Engineer: The binder covers a patch on an FeS cluster biogenesis domain-containing protein: its positively charged N-terminus, nearby loops and parts of its strands.

The target is: MRLKERELITVYLKKHLVTENSDGDETIIYSDKSVELKMNVQNAGGTVNAQIYGMRLPYIKACKYQGLVIKEGENELDGLCVFVESEDRPDYHIQSIQTFSTHLNIMIERL

The starting antibody Fv is: VH: EVQLVESGGGLVQPGGSLRLSCAASGYNSDNYTNHWVRQAPGKGLEWVGYNNAYFGSTNYNEKFKGRFTISSDKSKNTAYLQMNSLRAEDTAVYYCSRFDFEEADEYWGQGTLVTVSS VL: DIQMTQSPSSLSASVGDRVTITCRASQAIDDDLAWYQQKPGKAPKLLIYSADELETGVPSRFSGSGSGTDFTLTISSLQPEDFATYYCQEYETDTLTFGQGTKVEIK

Here is the predicted structure of the unmutated complex.
């Protein structure tokens, strides 16, 4: 089944890169290249999400994505520009991906 | 034009096994989810399970887990339903369907009858 | 697992009548609800997805509404070719549960 087109917003995916800062600690930076995607983006709610995320829940968005660019096990930690411009630093990153028969459920967390 | 054709149905004894096939034609992608749905005579639709080789995902109706296995062969553009330890209540028409993740299109076959009887 | 309960189990109506079929989920499923039509000896055909979105090629006399737990399929002016059994299906969870079906008979 198709997702409702009128409920989709445009977001921009940026691949993450693991690098080291001057202190030798691993940090995450994001590619300058972006991929335009359409997603349903909603506030995360419900008892299960509250148990999983606890105090972080206000910073979590629940997304539905129907497409092939994002894949479970490959795009975790990638950045998303959701409420910022495609040229900006991502305002969210992918926290988890769950694959269903017709779409992906993607939980994203505010950076 | 996408067409799905189920085959492999027939009469089988209780405790037996049967493998159903769902061959697709007019379809050039492996970006799809294959479902199996069954319908006992005079009864409603019952989802059996799905497989998606692109995402590496498979799920089953708990009722059939352990007895039924869904798989696919990309080179033959064919999905399979392996049914083991069959019982009389497994008598049904078995449909395959496909959901294309990229086009968001849904396709159905015409079904194949499985009869489990002594 | 989610249970999907349709009402009525069957109905009879005349050509031109407005027909309403309901589907109730045992827990909230947002709008992840599909309606299928099945004619005897044929595979199911998708009519409505996301509770209220009409599938390509489906006549505009079909419409869907609802969210959460209570959903409705409406046929605004019943036609002879609408004789069929109708099923709802949830796809909010990865169990993809069908309702038990509603048989629509033309008087």
């Amino acid at each position: 089944m198709r997702l409702k087109e009128r409920e989709l917003i445009t977001v921009y995916l940026k691949k993450h890169l693991v690098t080291e800062n001057s202190d030798g600690d691993e940090t995450i930076i994001y590619s300058d290249k972006s991929v335009e995607l359409k997603m349903n983006v909603q506030n995360a709610g419900g008892t299960v999400n509250a148990q999983i995320y606890g105090m972080r829940l206000p910073y979590i968005k629940a997304c539905k994505y129907q497409g092939l660019v994002i894949k479970e096990g490959e795009n975790e930690l990638d950045g998303l520009c959701v409420f910022v411009e495609s040229e900006d630093r991502p305002d969210y990153h992918i926290q988890s991906i769950q694959t269903f028969s017709t779409h992906l459920n993607i939980m994203i967390e505010r950076l | 034009e996408v067409q799905l054709v189920e085959s492999g149905g027939g009469l089988v004894q209780p405790g037996g096994s049967l493998r159903l096939s769902c061959a697709a034609s007019g379809y050039n992608s492996d970006n799809y989810t294959n479902h199996w749905v069954r319908q006992a005579p005079g009864k409603g639709l019952e989802w059996v399970g799905y497989n998606n080789a692109y995402f590496g995902s498979t799920n089953y109706n708990e009722k059939f887990k352990g007895r039924f296995t869904i798989s696919s062969d990309k080179s033959k553009n064919t999905a399979y339903l392996q049914m083991n330890s069959l019982r009389a209540e497994d008598t049904a028409v078995y449909y395959c369907s496909r959901f294309d993740f990229e086009e968001a299109d849904e396709y159905w076959g015409q079904g194949t009858l499985v009869t489990v009887s002594s | 697992d989610i249970q999907m309960t349709q009402s009525p189990s069957s109905l009879s109506a005349s050509v031109g009548d407005r027909v309403t079929i309901t589907c109730r989920a045992s827990q909230a499923i947002d709008d992840d609800l599909a309606w299928y039509q099945q004619k005897p000896g044929k595979a199911p055909k998708l009519l409505i997805y996301s509770a209220d979105e009409l599938e390509t090629g489906v006549p505009s006399r079909f419409s869907g509404s609802g969210s959460g737990t209570d959903f409705t399929l409406t046929i605004s002016s019943l036609q002879p070719e609408d004789f069929a059994t109708y099923y709802c299906q949830e796809y909010e969870t990865d169990t993809l549960t069908f309702g038990q079906g509603t048989k629509v008979e033309i008087k």

What holds them together?

Analyst: All structures and binding outcomes here are computed, not measured. With each chain numbered sequentially, VH aromatics gather around target Leu68 and the stretch from Thr99 to Leu104. Acidic residues, mostly on VL, pair with target Arg2, Lys4, Arg6 and Lys64. This design is our first baseline.

Engineer: Do tyrosine in place of VH Asn31, leucine in place of VH Ala104 and threonine in place of VL Asp31 make binding less effective?

Analyst: No, it is predicted to be about equally effective. VH Tyr31 still rests on target Leu68, and VH Leu104 adds a backbone hydrogen bond to target Arg2. VL Thr31 gives up a salt bridge to target Lys4 but removes a like charge near Glu7, so gains and losses may cancel. The baseline stays.

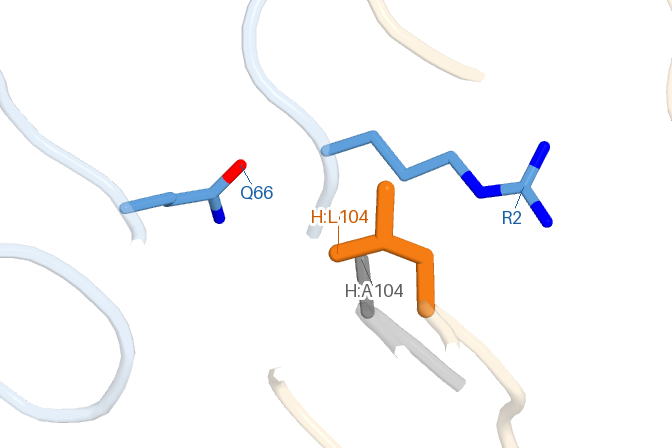
Leucine (orange) in place of VH Ala104 (gray), with target Arg2 and Gln66 (blue). Throughout, dashed lines are the polar contacts of just the one model drawn; a bond that most other predictions lack is treated as absent in the text.

Engineer: How do lysine in place of VH Phe55 and tryptophan in place of VL Tyr91 compare with the baseline?

Analyst: This design probably underperforms it by far and is dropped. VH Phe55 normally lies against target Leu68, Lys71, Thr99 and Leu104, and VL Tyr91 against target Met1. No reliable pose emerges, so contacts cannot assign the blame.

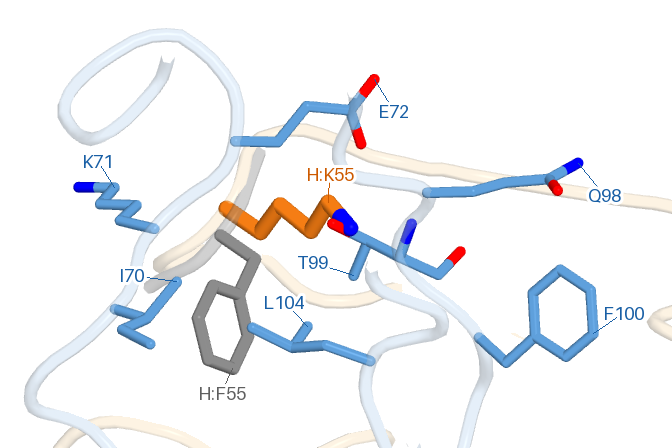
Lysine in place of VH Phe55, overlaid on the earlier pose, with target Lys71, Thr99 and Leu104.

Engineer: Does alanine in place of VH Tyr32 reduce affinity?

Analyst: No, predicted affinity increases, and this becomes the baseline. Neither side chain steadily touches the target, although VL Asp30 gains a salt bridge to target Lys64. The effect is presumably indirect.

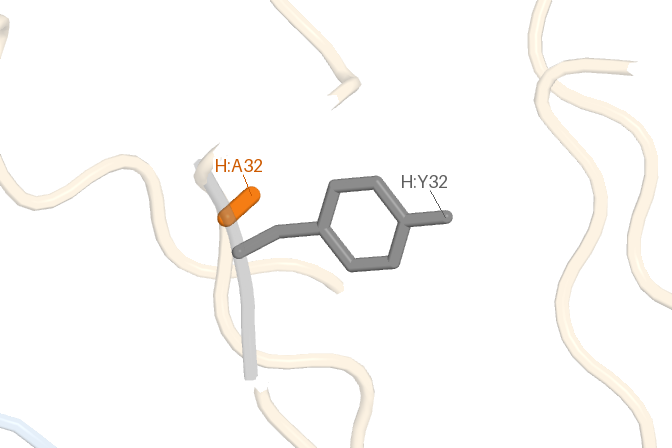
Alanine in place of VH Tyr32, with no target residue close enough to show.

Engineer: With leucine in place of VH Glu106 and arginine in place of VL Tyr49, is binding tighter or looser?

Analyst: Neither; modelled binding is similar, and the baseline stands. VH Leu106 packs against target Met1 instead of hydrogen-bonding to its backbone. VL Arg49 also reaches Met1 but puts positive charge beside target Arg2, which loses its salt bridge with VL Glu55.

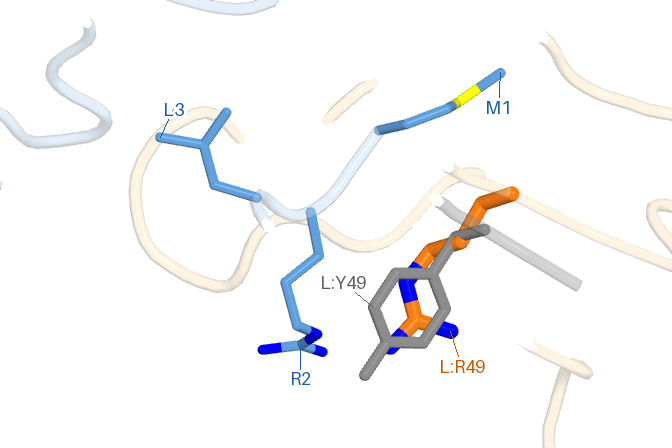
Arginine in place of VL Tyr49, with target Met1, Arg2 and Leu3.

Engineer: Is it neutral to put isoleucine in place of VH Thr33, glutamate in place of VL Asp30 and alanine in place of VL Asp52?

Analyst: No, it is predicted to be highly detrimental, so none is kept. In the baseline, VH Thr33 hydrogen-bonds to target Ser101's backbone, VL Asp30 pairs with target Lys64, and VL Asp52 with target Lys4 and Arg6. Isoleucine and alanine side chains cannot make such bonds, which may explain why no dependable pose appears.

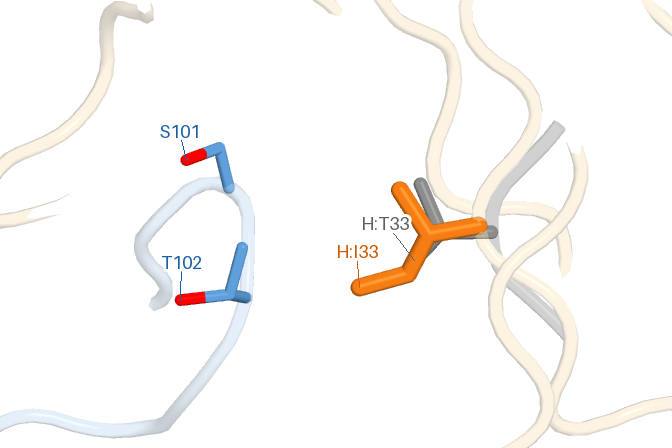
Isoleucine in place of VH Thr33, with target Ser101 and Thr102.

Engineer: How do leucine in place of VH Phe101 and histidine in place of VL Glu92 alter the interaction?

Analyst: The computed interaction is diminished, and both are dropped. VH Phe101 covers target Ser101, Thr102 and His103, whereas leucine only grazes that area. VL His92 loses the salt bridge to target Lys64. Either loss could matter.

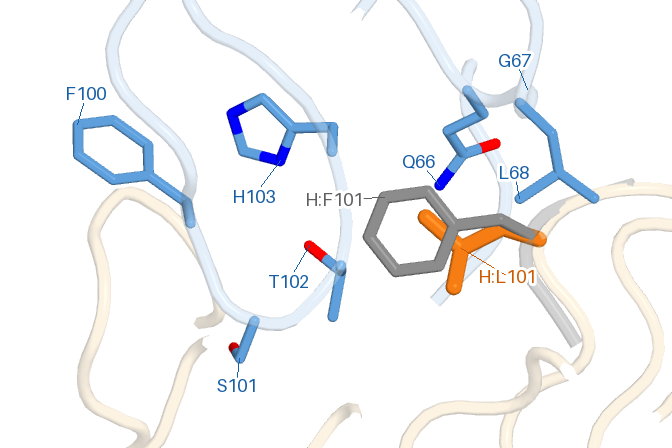
Leucine in place of VH Phe101, with target Gln66, Gly67 and Ser101 to His103.

Engineer: Do isoleucine in place of VH Asn31, threonine in place of VH Tyr50 and histidine in place of VL Asp52 make binding less effective?

Analyst: Yes, far less by prediction, so the baseline holds. The VH positions still touch target Leu68 and Ser101, respectively, but VL His52 loses the salt bridges to target Lys4 and Arg6. VH Thr33 also loses its hydrogen bond to target Ser101. These polar anchors plausibly matter.

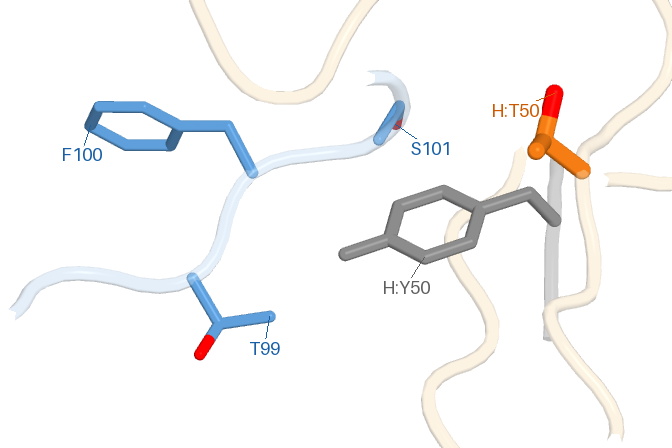
Threonine in place of VH Tyr50, with target Thr99, Phe100 and Ser101.

Engineer: Evaluate tyrosine in place of VH His35, tryptophan in place of VL Tyr49 and proline in place of VL Ser50.

Analyst: The design probably falls far below the baseline and is discarded. Proline cannot donate VL Ser50's hydrogen bonds to the backbone of target Arg2 and Lys4. VL Trp49 spreads across target Arg2 to Lys4, but the pose shifts, and VH Thr33 and Tyr54 lose hydrogen bonds to the target backbone.

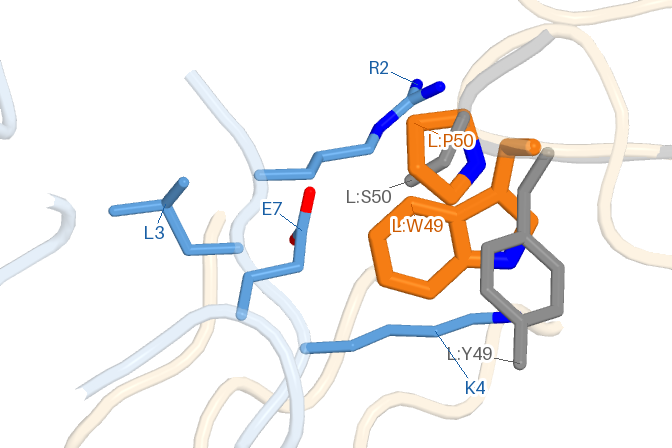
Tryptophan in place of VL Tyr49 and proline in place of VL Ser50, the old binder overlaid on the new pose, with target Arg2 to Lys4 and Glu7.

Engineer: Do leucine in place of VH Tyr50 and arginine in place of VL Tyr49 reduce affinity?

Analyst: Yes, predicted affinity decreases, and neither is kept. The binder sits differently: VH Leu50 only skims target Ser101, and VL Arg49 has no stable contact where tyrosine meets target Arg2. Since Arg49 is tolerated alongside VH Leu106, losing VH Tyr50 is the likelier cause.

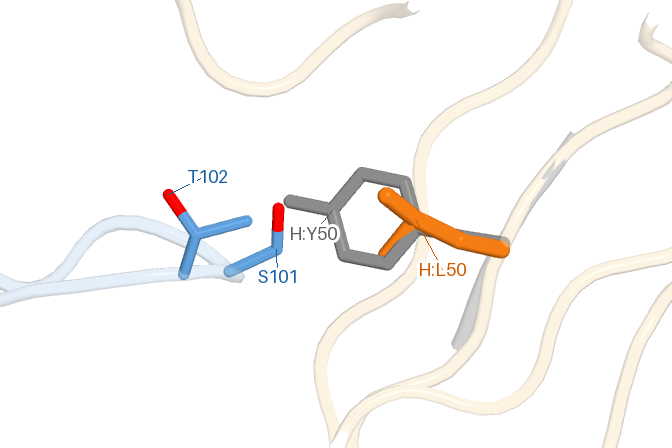
Leucine in place of VH Tyr50, the old binder overlaid on the new pose, with target Ser101 and Thr102.

Engineer: Does leucine in place of VH Phe55 give tighter or looser binding?

Analyst: Much looser in the model, so phenylalanine stays. Leucine keeps target Lys71 and Thr99 but misses Leu68 and Leu104, and VH Tyr54 stops packing against Leu68. The ring's breadth, beyond mere hydrophobicity, seems necessary to span this patch.

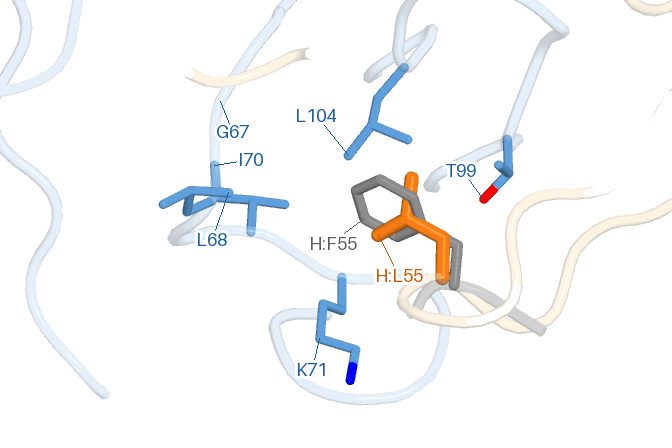
Leucine in place of VH Phe55, with target Leu68, Lys71, Thr99 and Leu104.

Engineer: Are leucine in place of VH Ala104, threonine in place of VL Asp31 and tryptophan in place of VL Tyr91 neutral together?

Analyst: No, they are predicted to be beneficial, and all join the baseline. VL Trp91 trades a hydrogen bond to target Arg2's backbone for packing that extends from Met1 to Arg2, Leu3 and His103. VH Leu104 reaches target Gln66, while VL Thr31 gives up the salt bridge to target Lys4. Broader packing may explain the gain, though no mutation is isolated. Tryptophan's fit here suggests VH Lys55 causes their earlier joint decline.

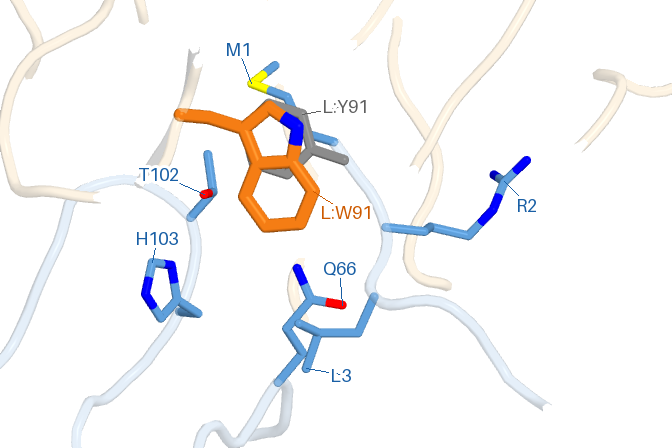
Tryptophan in place of VL Tyr91, with target Met1, Arg2, Leu3 and His103.

Engineer: State how isoleucine in place of VH Asn31 and leucine in place of VH Phe99 alter the interaction.

Analyst: It is predicted to weaken, so the baseline stays. VH Ile31 still meets target Leu68, but VH Leu99 keeps only target Thr102, losing Met1 and Gln66. That suggests the ring matters, although isoleucine may contribute.

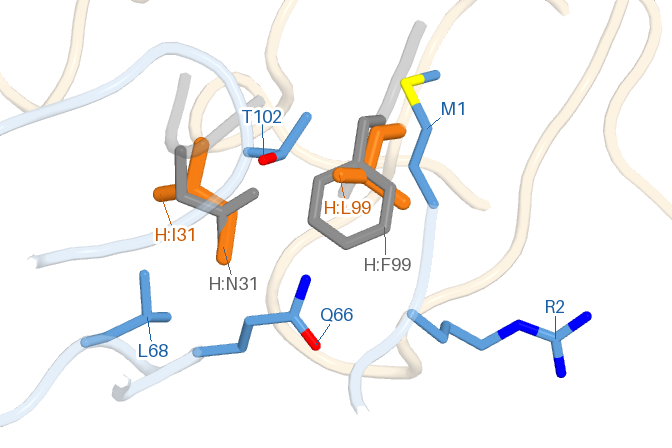
Leucine in place of VH Phe99 and isoleucine in place of VH Asn31, with target Met1, Gln66, Leu68 and Thr102.

Engineer: Does phenylalanine in place of VH Asn52 make binding less effective?

Analyst: No, expected binding is about equal, and asparagine stays. It makes no lasting contact, and phenylalanine merely brushes target Leu68, apparently adding little.

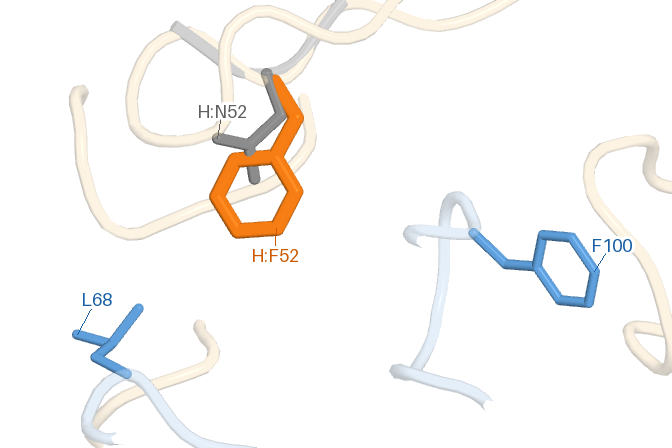
Phenylalanine in place of VH Asn52, with target Leu68 and Phe100.

Engineer: How do leucine in place of VL Asp32 and glutamate in place of VL Asp52 compare with the baseline?

Analyst: They probably outperform it and are carried forward. VL Leu32 packs against target Lys64 instead of pairing with its charge, which VL Glu92 still does. VL Glu52 keeps the salt bridges to target Lys4 and Arg6 and adds packing against Lys4, while VL Asp30 gains a hydrogen bond to target Gln42. Both mutations may exploit lysine's long hydrocarbon stem.

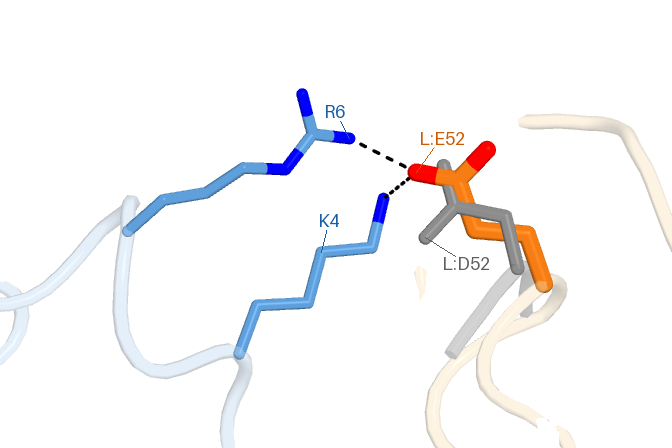
Glutamate in place of VL Asp52, with target Lys4 and Arg6.

Engineer: Do glutamine in place of VH Asp105, tryptophan in place of VL Leu32 and tryptophan in place of VL Asp94 reduce affinity?

Analyst: Yes, computed affinity decreases, and none is kept. VL Trp32 adds contact with target Leu3 and Asn40, but VH Gln105 loses the salt bridge to target Arg2, and VL Trp94 loses the hydrogen bond to target Ser101's backbone. Extra bulk apparently fails to compensate.

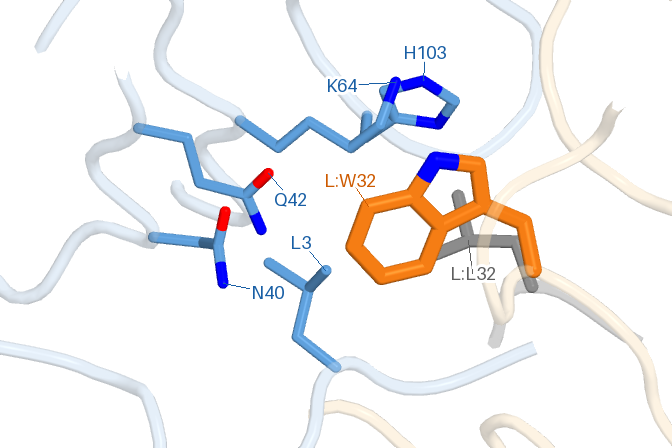
Tryptophan in place of VL Leu32, with target Leu3, Asn40 and Lys64.

Engineer: Which design is best overall?

Analyst: The one carrying VH Ala32 and Leu104 with VL Thr31, Leu32, Glu52 and Trp91. It is predicted to be far better than the start, with a confidently modelled interface.

Its sequence is: VH: EVQLVESGGGLVQPGGSLRLSCAASGYNSDNATNHWVRQAPGKGLEWVGYNNAYFGSTNYNEKFKGRFTISSDKSKNTAYLQMNSLRAEDTAVYYCSRFDFEELDEYWGQGTLVTVSS VL: DIQMTQSPSSLSASVGDRVTITCRASQAIDTLLAWYQQKPGKAPKLLIYSAEELETGVPSRFSGSGSGTDFTLTISSLQPEDFATYYCQEWETDTLTFGQGTKVEIK

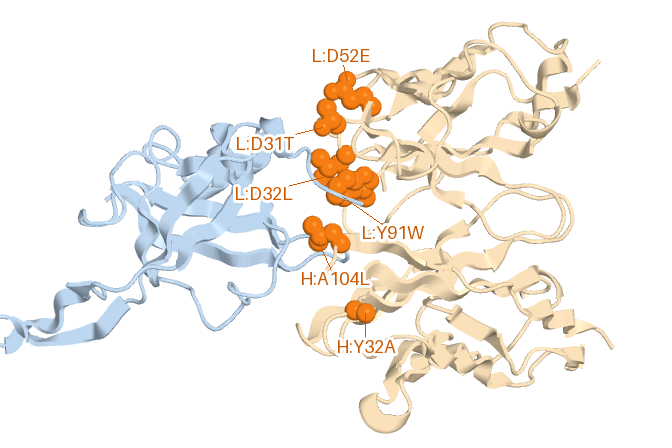
The final complex, target pale blue and binder pale orange, with mutated side chains as orange spheres.

Engineer: What does this target want from a binder?

Analyst: The predictions favor aromatic packing supported by polar anchors. The clearest case is VH Phe55 across target Leu68 and Leu104. Combined mutations also support rings at VH Tyr50, Phe99 and Phe101 around target Ser101 and Thr102, VL Trp91 and VH Leu104 against the target's N-terminus, and VL Leu32 against target Lys64.

They favor acids facing basic residues: VH Asp105 for target Arg2, VL Glu52 for target Lys4 and Arg6, and VL Glu92 for target Lys64. Small polar side chains at VH Thr33, VL Ser50 and VL Asp94 hold the target backbone. They disfavor shrinking those rings or exchanging these anchors for side chains that cannot make the same bonds.